# Recognition of a DUF1902 domain-containing protein by a nanobody

An aspartate on a short helical turn, surrounded by a loop of the nanobody, was the most distinctive residue of the site studied here. The target was a DUF1902 domain-containing protein, or possibly one domain of it. All structures and binding effects described here were computed, not measured, and may be mistaken.

Target sequence: MFKPSVLKFANPFNVEVCHDQEENVWVAQCDDLGLVTEAETYEELTERVWEIAPDLFEMNGFIGNPARIRLSFTQEQSYQDRIAL

Starting nanobody (VHH): QVQLQESGGGLVQPGSSLRLSCAASGFIFGWRPMHWVRQAPGKGPEWVSIISVKSSKTNYATSVKGRFSISRDNPSKTLYLQMNSLRPEDSAVYYCARQRPGYPYQDRGLESLDYRGQGTQVTVSS

Computed backbone of the complex, before any changes:
Amino acid sequence: MFKPSVLKFANPFNVEVCHDQEENVWVAQCDDLGLVTEAETYEELTERVWEIAPDLFEMNGFIGNPARIRLSFTQEQSYQDRIAL
Amino acid sequence: QVQLQESGGGLVQPGSSLRLSCAASGFIFGWRPMHWVRQAPGKGPEWVSIISVKSSKTNYATSVKGRFSISRDNPSKTLYLQMNSLRPEDSAVYYCARQRPGYPYQDRGLESLDYRGQGTQVTVSS
């Protein structure tokens, strides 16, 4: 059961994204990394996520090169969310 | 406007249990990590516990580990702290607090938090 002695590529960390209409900011979260951040635009949000995720990877003790982490961004979007973009 | 309102404190005897609640509004509660912090008279604030967005990660100060349990109900926008086996040194004002965005998980001083409520008093005495 321990048979690939070769490192597998890790699955990407799933970063969930939404727009908080009450605070009027974009929010990203990833429980596995302990990541939560916000920004005024989606583009700024993704930049912010990439700025902090490698540090959080190390702080959480994950094995591997933080510069090679993979992130998957997911958002459930409604018609109202689309209009707000 | 972010609002956090704690409740459930009281005067109890050592060994008792209490359950604190924190009602949140003004932000998308289910998308923010939440904390409990306490402050005894004449002392600085002490971090107590954290719970992640999906409740998959929790952590506790060593002084309360094994006795306190943090939980959340995202649909009702409510954070909880179940406190068992209470001791006189647990007496404090308890605050719920929101994780400051972009701050590392293990940075647990007041600077890692952006909002807190008015607090609820817990007093444990014989």

Numbering runs sequentially along each chain and follows no antibody scheme. The aspartate was target D31, which met binder S52, V53, K54, S56 and K57 in CDR2, the second binding loop. In CDR1, binder W31 lay across target strand residues E16, V17, C18, V27 and Q29, while binder R32 formed salt bridges with target E23 and E38. In CDR3, binder R98 also paired with target E23, G102 hydrogen-bonded to the backbone of target V36, and P104 and Q106 reached the target helix carrying M59.

Each candidate was made from the best design so far, the incumbent, and compared with it. Substitutions always refer to the binder.

1. The first candidate carried V53→H in CDR2, where valine had rested against target Q29 and hydrogen-bonded through its backbone to target D31. Predicted binding was essentially unchanged, and the starting design remained the incumbent. Histidine gained a hydrogen bond to Q29, but the bonds to D31 from binder positions 52, 53 and 54 disappeared. The gain and the losses may have roughly cancelled.

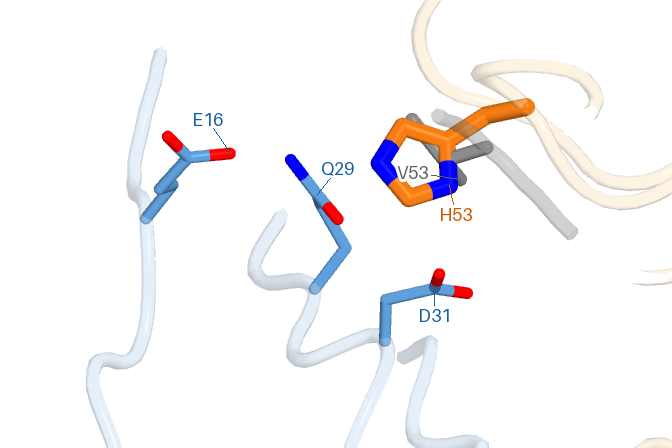
V53→H, with the old side chain in gray, the new one in orange, and target E16, Q29 and D31 in blue. The close-ups each come from a single predicted structure, whose polar contacts are dashed; the description keeps to bonds found in a majority of the models.

2. P33→Q in CDR1 was combined with V53→A. The proline had touched target V36, and the valine target Q29 and D31. This candidate was predicted to bind much more tightly, and both substitutions were carried forward. Glutamine kept the V36 contact and extended to target G34, while alanine gave up Q29 but retained the backbone bond to D31. Binder S56 added its own backbone bond to D31. Longer reach at 33 or less crowding at 53 could have been responsible, since neither change was tested alone.

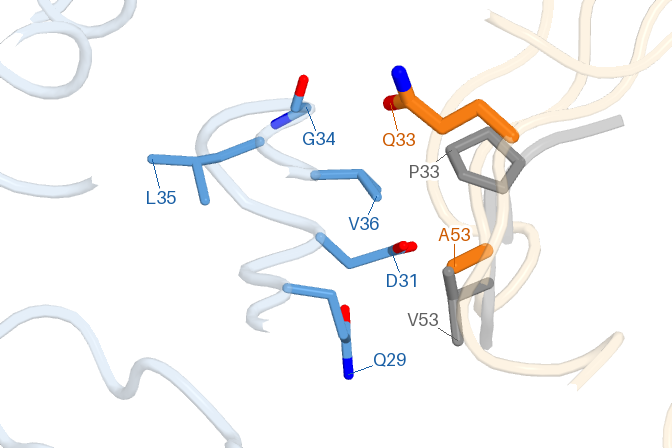
V53→A and P33→Q, with target Q29, D31, G34, L35 and V36.

3. Next came I28→L with S55→T. Isoleucine had lain against target D20 and bonded to it through the backbone, whereas serine only grazed target D31. The pair was predicted to diminish binding and was set aside. Leucine preserved the D20 contacts and threonine formed hydrogen bonds to D31, but neighbouring binder S56 lost its own. Threonine may have disturbed a better arrangement around the aspartate, although a cost from leucine could not be excluded.

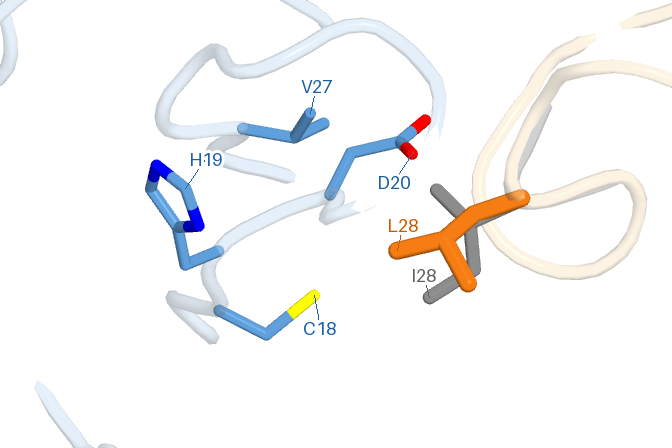
I28→L beside target C18, H19, D20 and V27.

4. S52→R and A53→K placed positive charges in CDR2. Both original residues had hydrogen-bonded to target D31, serine by its side chain and alanine by its backbone. By the model, the candidate was far less likely to bind, and the incumbent stood. No reliable bound arrangement emerged. Although the charges complemented an aspartate, such long side chains probably could not fit where the loop approached it so closely.

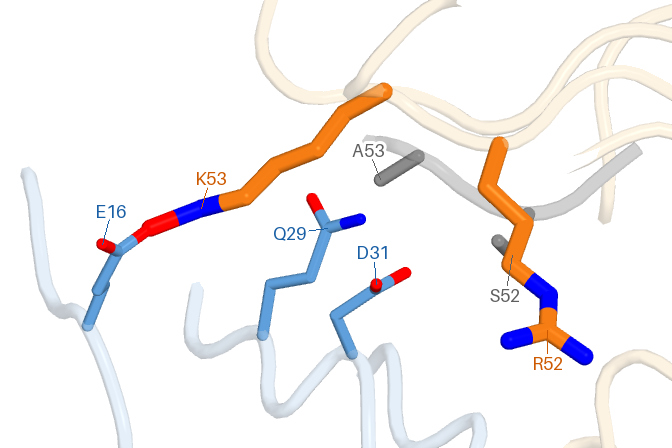
S52→R and A53→K, with target E16, Q29 and D31.

5. This candidate paired S55→A with K57→Y. Serine had made only marginal contact with target D31, while lysine lay along target D32 and G34 and hydrogen-bonded to target N60. Weaker binding was predicted, so neither was kept. Alanine remained as peripheral as serine, and tyrosine found no stable partner, though binder Y105 picked up a bond to N60. The likelier cost was the loss of a flexible, positive side chain beside an acidic turn.

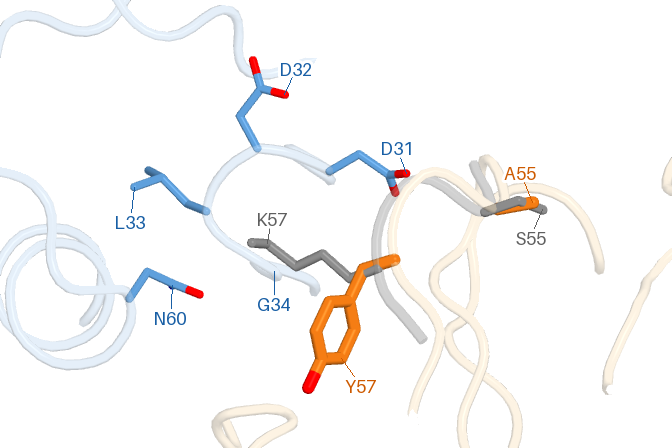
K57→Y and S55→A, with target D31, D32, L33, G34 and N60.

6. G26→P altered the start of CDR1, where the glycine backbone had hydrogen-bonded to E22 in a target loop. The substitution was predicted to diminish binding sharply and was dropped. Proline touched E22 without making that bond, and binder K57 lost contact with target G34. Proline lacks an amide hydrogen and also restricts the backbone, so the size of the penalty may have reflected a strained CDR1 more than the missing bond itself.

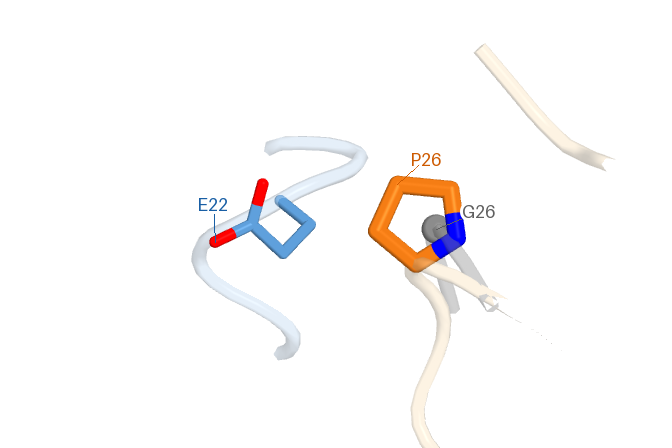
G26→P next to target E22.

7. K54→N and R98→G were introduced together. Lysine had formed a salt bridge with target E16 and contacted target Q29 and D31, and arginine had paired with target E23. The model rated this candidate much less likely to bind than the incumbent, which stayed, and could not place it with confidence. Removing positive charge from separate parts of an acidic site was a plausible cause, but the share of each substitution was unknown.

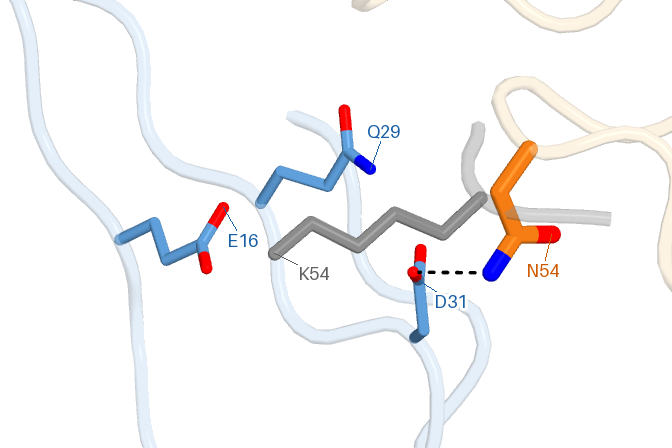
K54→N, with target E16, Q29 and D31.

8. K54→T was accompanied by Q106→Y in CDR3. The lysine had engaged target E16, Q29 and D31, and the glutamine had leaned on target M59. Binding was predicted to be much weaker, and the candidate was discarded. Threonine hydrogen-bonded to D31 but offered E16 no salt bridge, and binder A53 and S56 lost their backbone bonds to D31. Tyrosine still touched M59. The contacts suggested a loosened CDR2, without clearing the tyrosine.

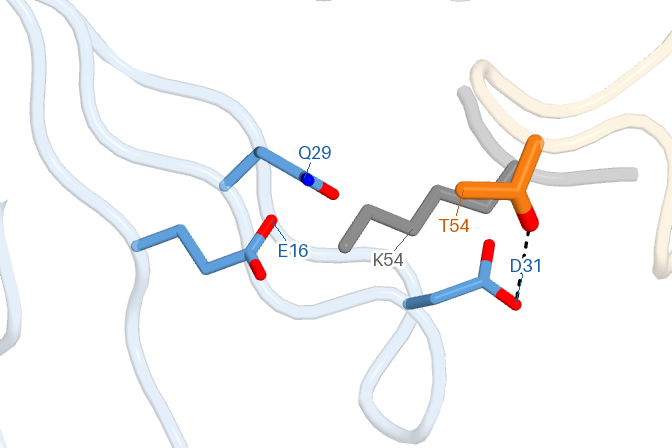
K54→T, with target E16, Q29 and D31.

9. R32→K was tried with Q106→I. Arginine had bridged target E23 and E38 while lying against target V27, and glutamine had touched target M59. Together they made binding far less likely, by the model, and neither was retained. The predicted complex was too uncertain for its contacts to be read. Lysine may have been unable to span the glutamates as arginine did, though this pair alone could not establish that.

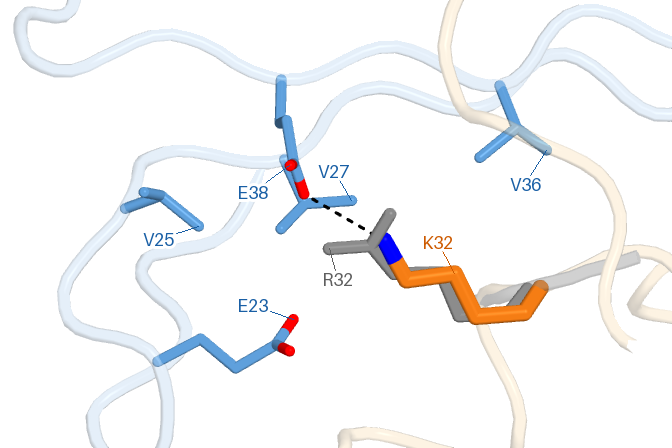
R32→K among target E23, V25, V27, V36 and E38.

10. Y105→F removed the hydroxyl from a CDR3 ring that sat against target G34. The change was predicted to boost binding, and it joined Q33 and A53 in the new incumbent. Phenylalanine kept the same contact, and binder Q33 gained a hydrogen bond to the G34 backbone. Glycine leaves the main chain exposed for a ring to cover, and the hydroxyl may have carried a desolvation cost or hindered the nearby glutamine.

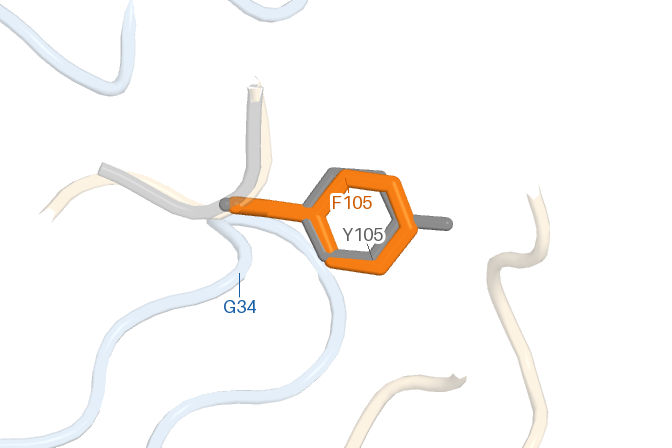
Y105→F beside target G34.

11. In CDR2, S52→N was coupled with K54→R. Serine had hydrogen-bonded to target D31, and in this incumbent lysine touched target Q29 and D31, with a backbone bond to the latter. The candidate was predicted to bind more weakly and was not adopted. Arginine formed a salt bridge with target E16 but lost the backbone bond, while asparagine scarcely reached D31. Added ion pairing, including binder K77 with target E22, apparently did not make up for the poorer fit around the aspartate.

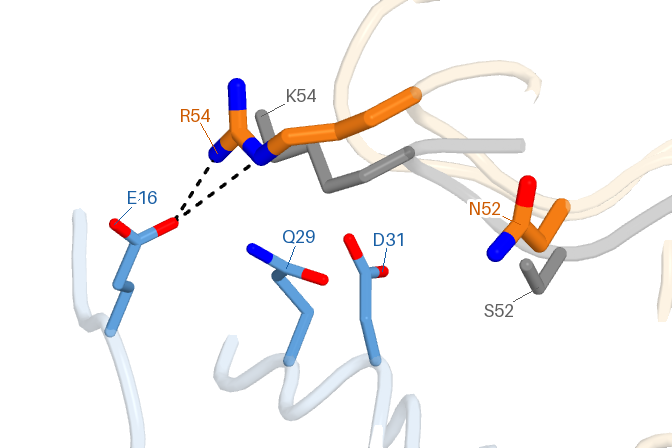
K54→R and S52→N, with target E16, Q29 and D31.

12. R32→L and S52→E replaced the arginine that paired with target E23 and E38 and the serine that bonded to target D31. A large fall in predicted binding left the incumbent in place. The model found no convincing way to seat the candidate. Leucine could not form salt bridges, and glutamate would have brought a negative charge close to D31, so either substitution could have been damaging.

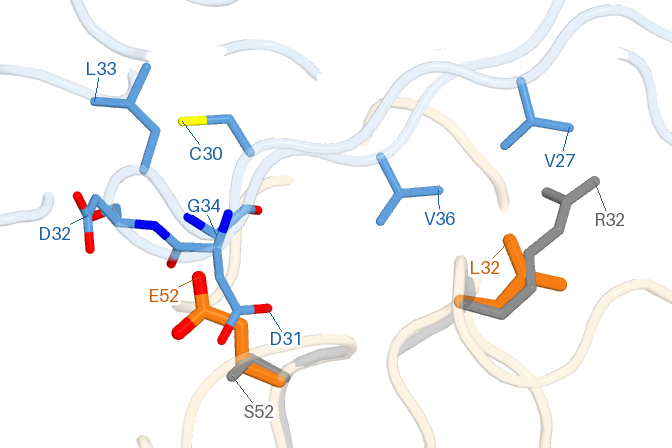
R32→L and S52→E, superimposed on the incumbent's pose, with target V27, D31, D32, G34 and V36.

13. Alanines entered CDR2 and CDR3 through S52→A and P101→A. Serine had bonded to target D31, and proline had rested on target T37 and E38. By the model, this candidate was less likely to bind, and it was passed over. A101 kept the proline's partners, but A52 could not make the serine's hydrogen bond. New bonds to the backbone of target E16 and G34 were accompanied by losses elsewhere in CDR1. The missing hydroxyl seemed the more direct explanation, although a more flexible CDR3 might have contributed.

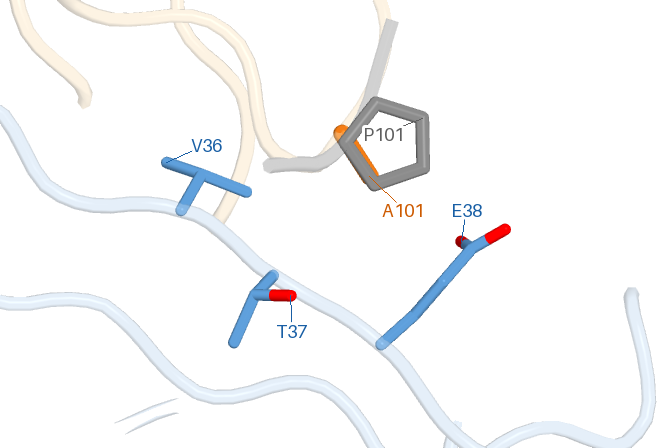
P101→A, with target V36, T37 and E38.

14. P104→A changed a CDR3 proline that touched M59 on the target helix. The candidate was about as likely to bind as the incumbent, by the model, and did not replace it. Alanine maintained the M59 contact, although binder F105 lost touch with target G34. A small nonpolar side chain appeared sufficient here, even without the proline ring.

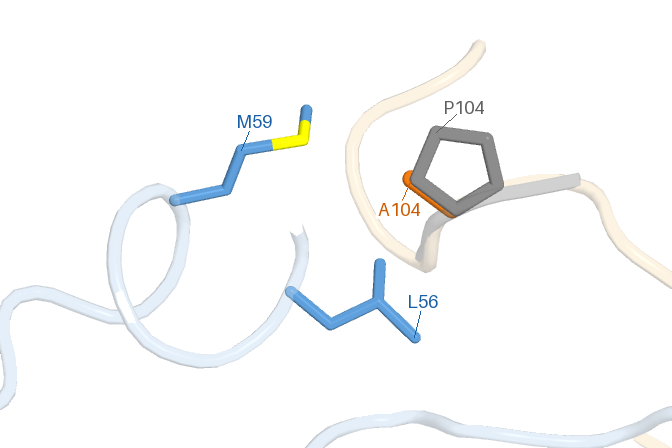
P104→A near target L56 and M59.

15. R32→K was then made alone, at the arginine that contacted target E23, E38 and V27. Despite conserving charge, it was predicted to weaken binding greatly, and arginine stayed. Lysine paired only with E38. Binder V2 and F27 also lost contact with E23, and binder I28 with target C18. The broad guanidinium group of arginine probably held both glutamates at once and thereby seated CDR1. This substitution could by itself have accounted for the outcome of candidate 9.

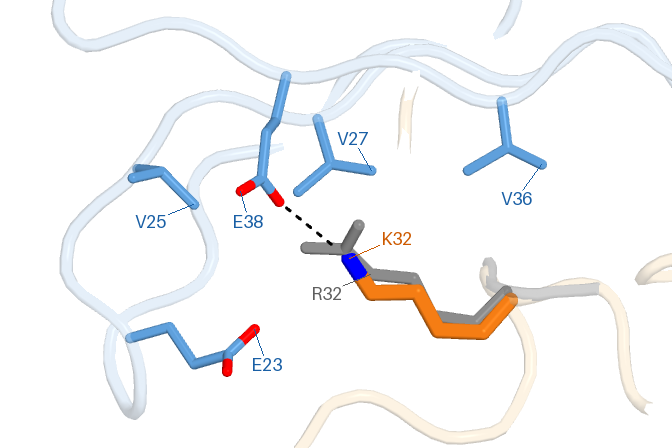
R32→K, with target E23, V25, V27, V36 and E38.

16. S52→A, on its own, removed the hydroxyl that bonded to target D31. The model predicted weaker binding, and serine was retained. Alanine merely brushed D31, and binder Q33 lost its hold on target G34. The result supported a useful role for the serine hydrogen bond and suggested that P101→A was not needed to explain candidate 13.

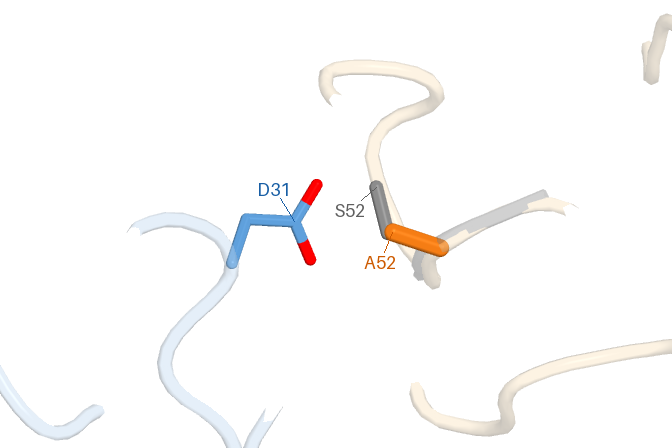
S52→A beside target D31.

17. S52→K and S56→K exchanged serines that both hydrogen-bonded to target D31, with S56 using its backbone as well. Binding became far less likely, by the model, and the candidate was rejected. It had no well-defined position on the target. As in candidate 4, the space around the aspartate seemed to suit short hydrogen-bond donors better than long cationic side chains.

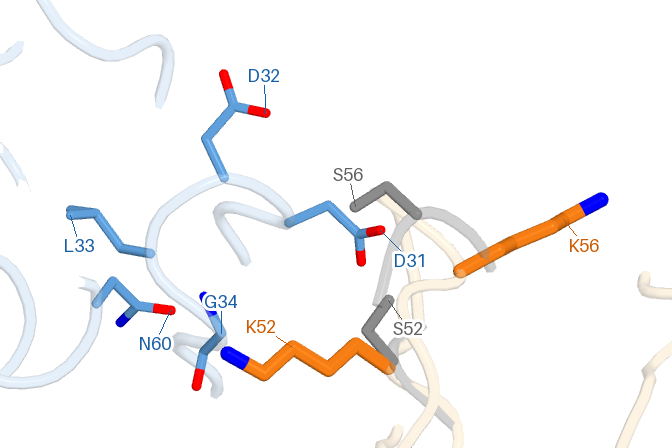
S56→K and S52→K, superimposed on the incumbent's pose, with target D31, D32, L33, G34 and N60.

18. R32→W was combined with F105→S. Arginine had engaged target E23, E38 and V27, and phenylalanine had covered target G34. The pair was predicted to diminish binding severely and went no further. Tryptophan lay against target V27, V36 and E38 but made no salt bridges, while serine still touched G34. Nonpolar contact apparently could not replace the arginine's charge pairing, and loss of the ring at 105 may have added to the cost.

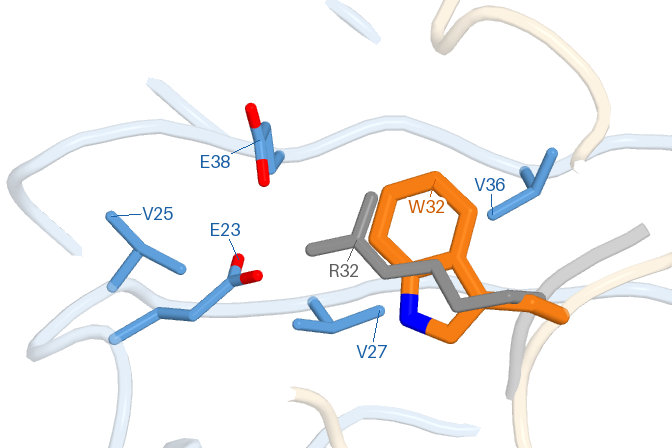
R32→W among target E23, V25, V27, V36 and E38.

19. G26→A and W31→F both lay in CDR1. Glycine had made a backbone bond to target E22, and tryptophan had covered target E16, C18, V27 and Q29. The candidate was predicted to bind more tightly and became the incumbent. Phenylalanine covered the same patch plus target V17, and binder A53 came against Q29. Alanine only skimmed target E22 and E23, and the backbone bonds from binder positions 26 and 27 to E22 were lost, so they were evidently dispensable here. The smaller ring may have sat better on the strands, but neither substitution was isolated.

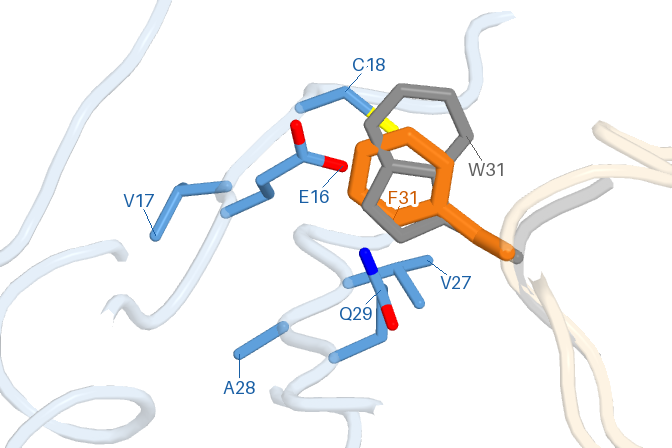
W31→F, with target E16, V17, C18, V27, A28 and Q29.

Candidate 19 was the best design overall. It carried G26→A, W31→F, P33→Q, V53→A and Y105→F, its interface was modelled with confidence, and it was predicted to bind much more tightly than the starting nanobody.

Final sequence: QVQLQESGGGLVQPGSSLRLSCAASAFIFGFRQMHWVRQAPGKGPEWVSIISAKSSKTNYATSVKGRFSISRDNPSKTLYLQMNSLRPEDSAVYYCARQRPGYPFQDRGLESLDYRGQGTQVTVSS

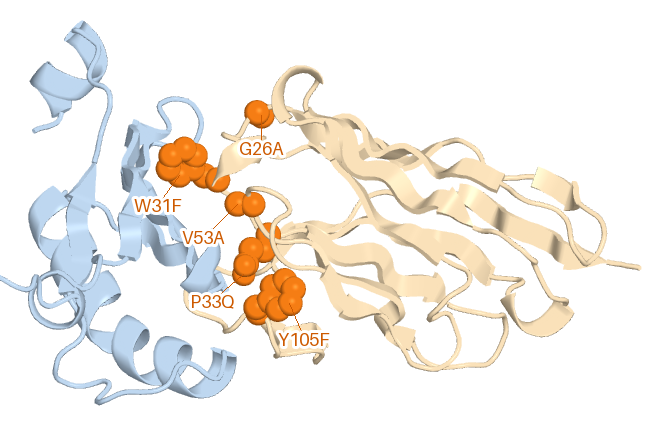
The final complex, with the target in pale blue, the binder in pale orange, and the side chains that differ from the start as orange spheres.

For this acidic target, the predictions favored positive charge of the appropriate shape and position. The clearest preference was for arginine at binder position 32, between target E23 and E38, where even lysine fell far short. Binder K54, K57 and R98 also appeared worth keeping, although each was changed only alongside another residue. Around target D31, the preferred arrangement was a close-fitting loop of backbone groups and small side chains, with serines at 52 and 56 and alanine at 53.

On the target strands, the best design placed phenylalanine at binder position 31 over C18 and V27, glutamine at 33 and phenylalanine at 105 beside G34, and the backbone of binder G102 against that of target V36. Position 104 accepted either proline or alanine. The predictions argued against proline at 26, any tested replacement of R32 or S52, and crowding the aspartate with additional long, charged side chains.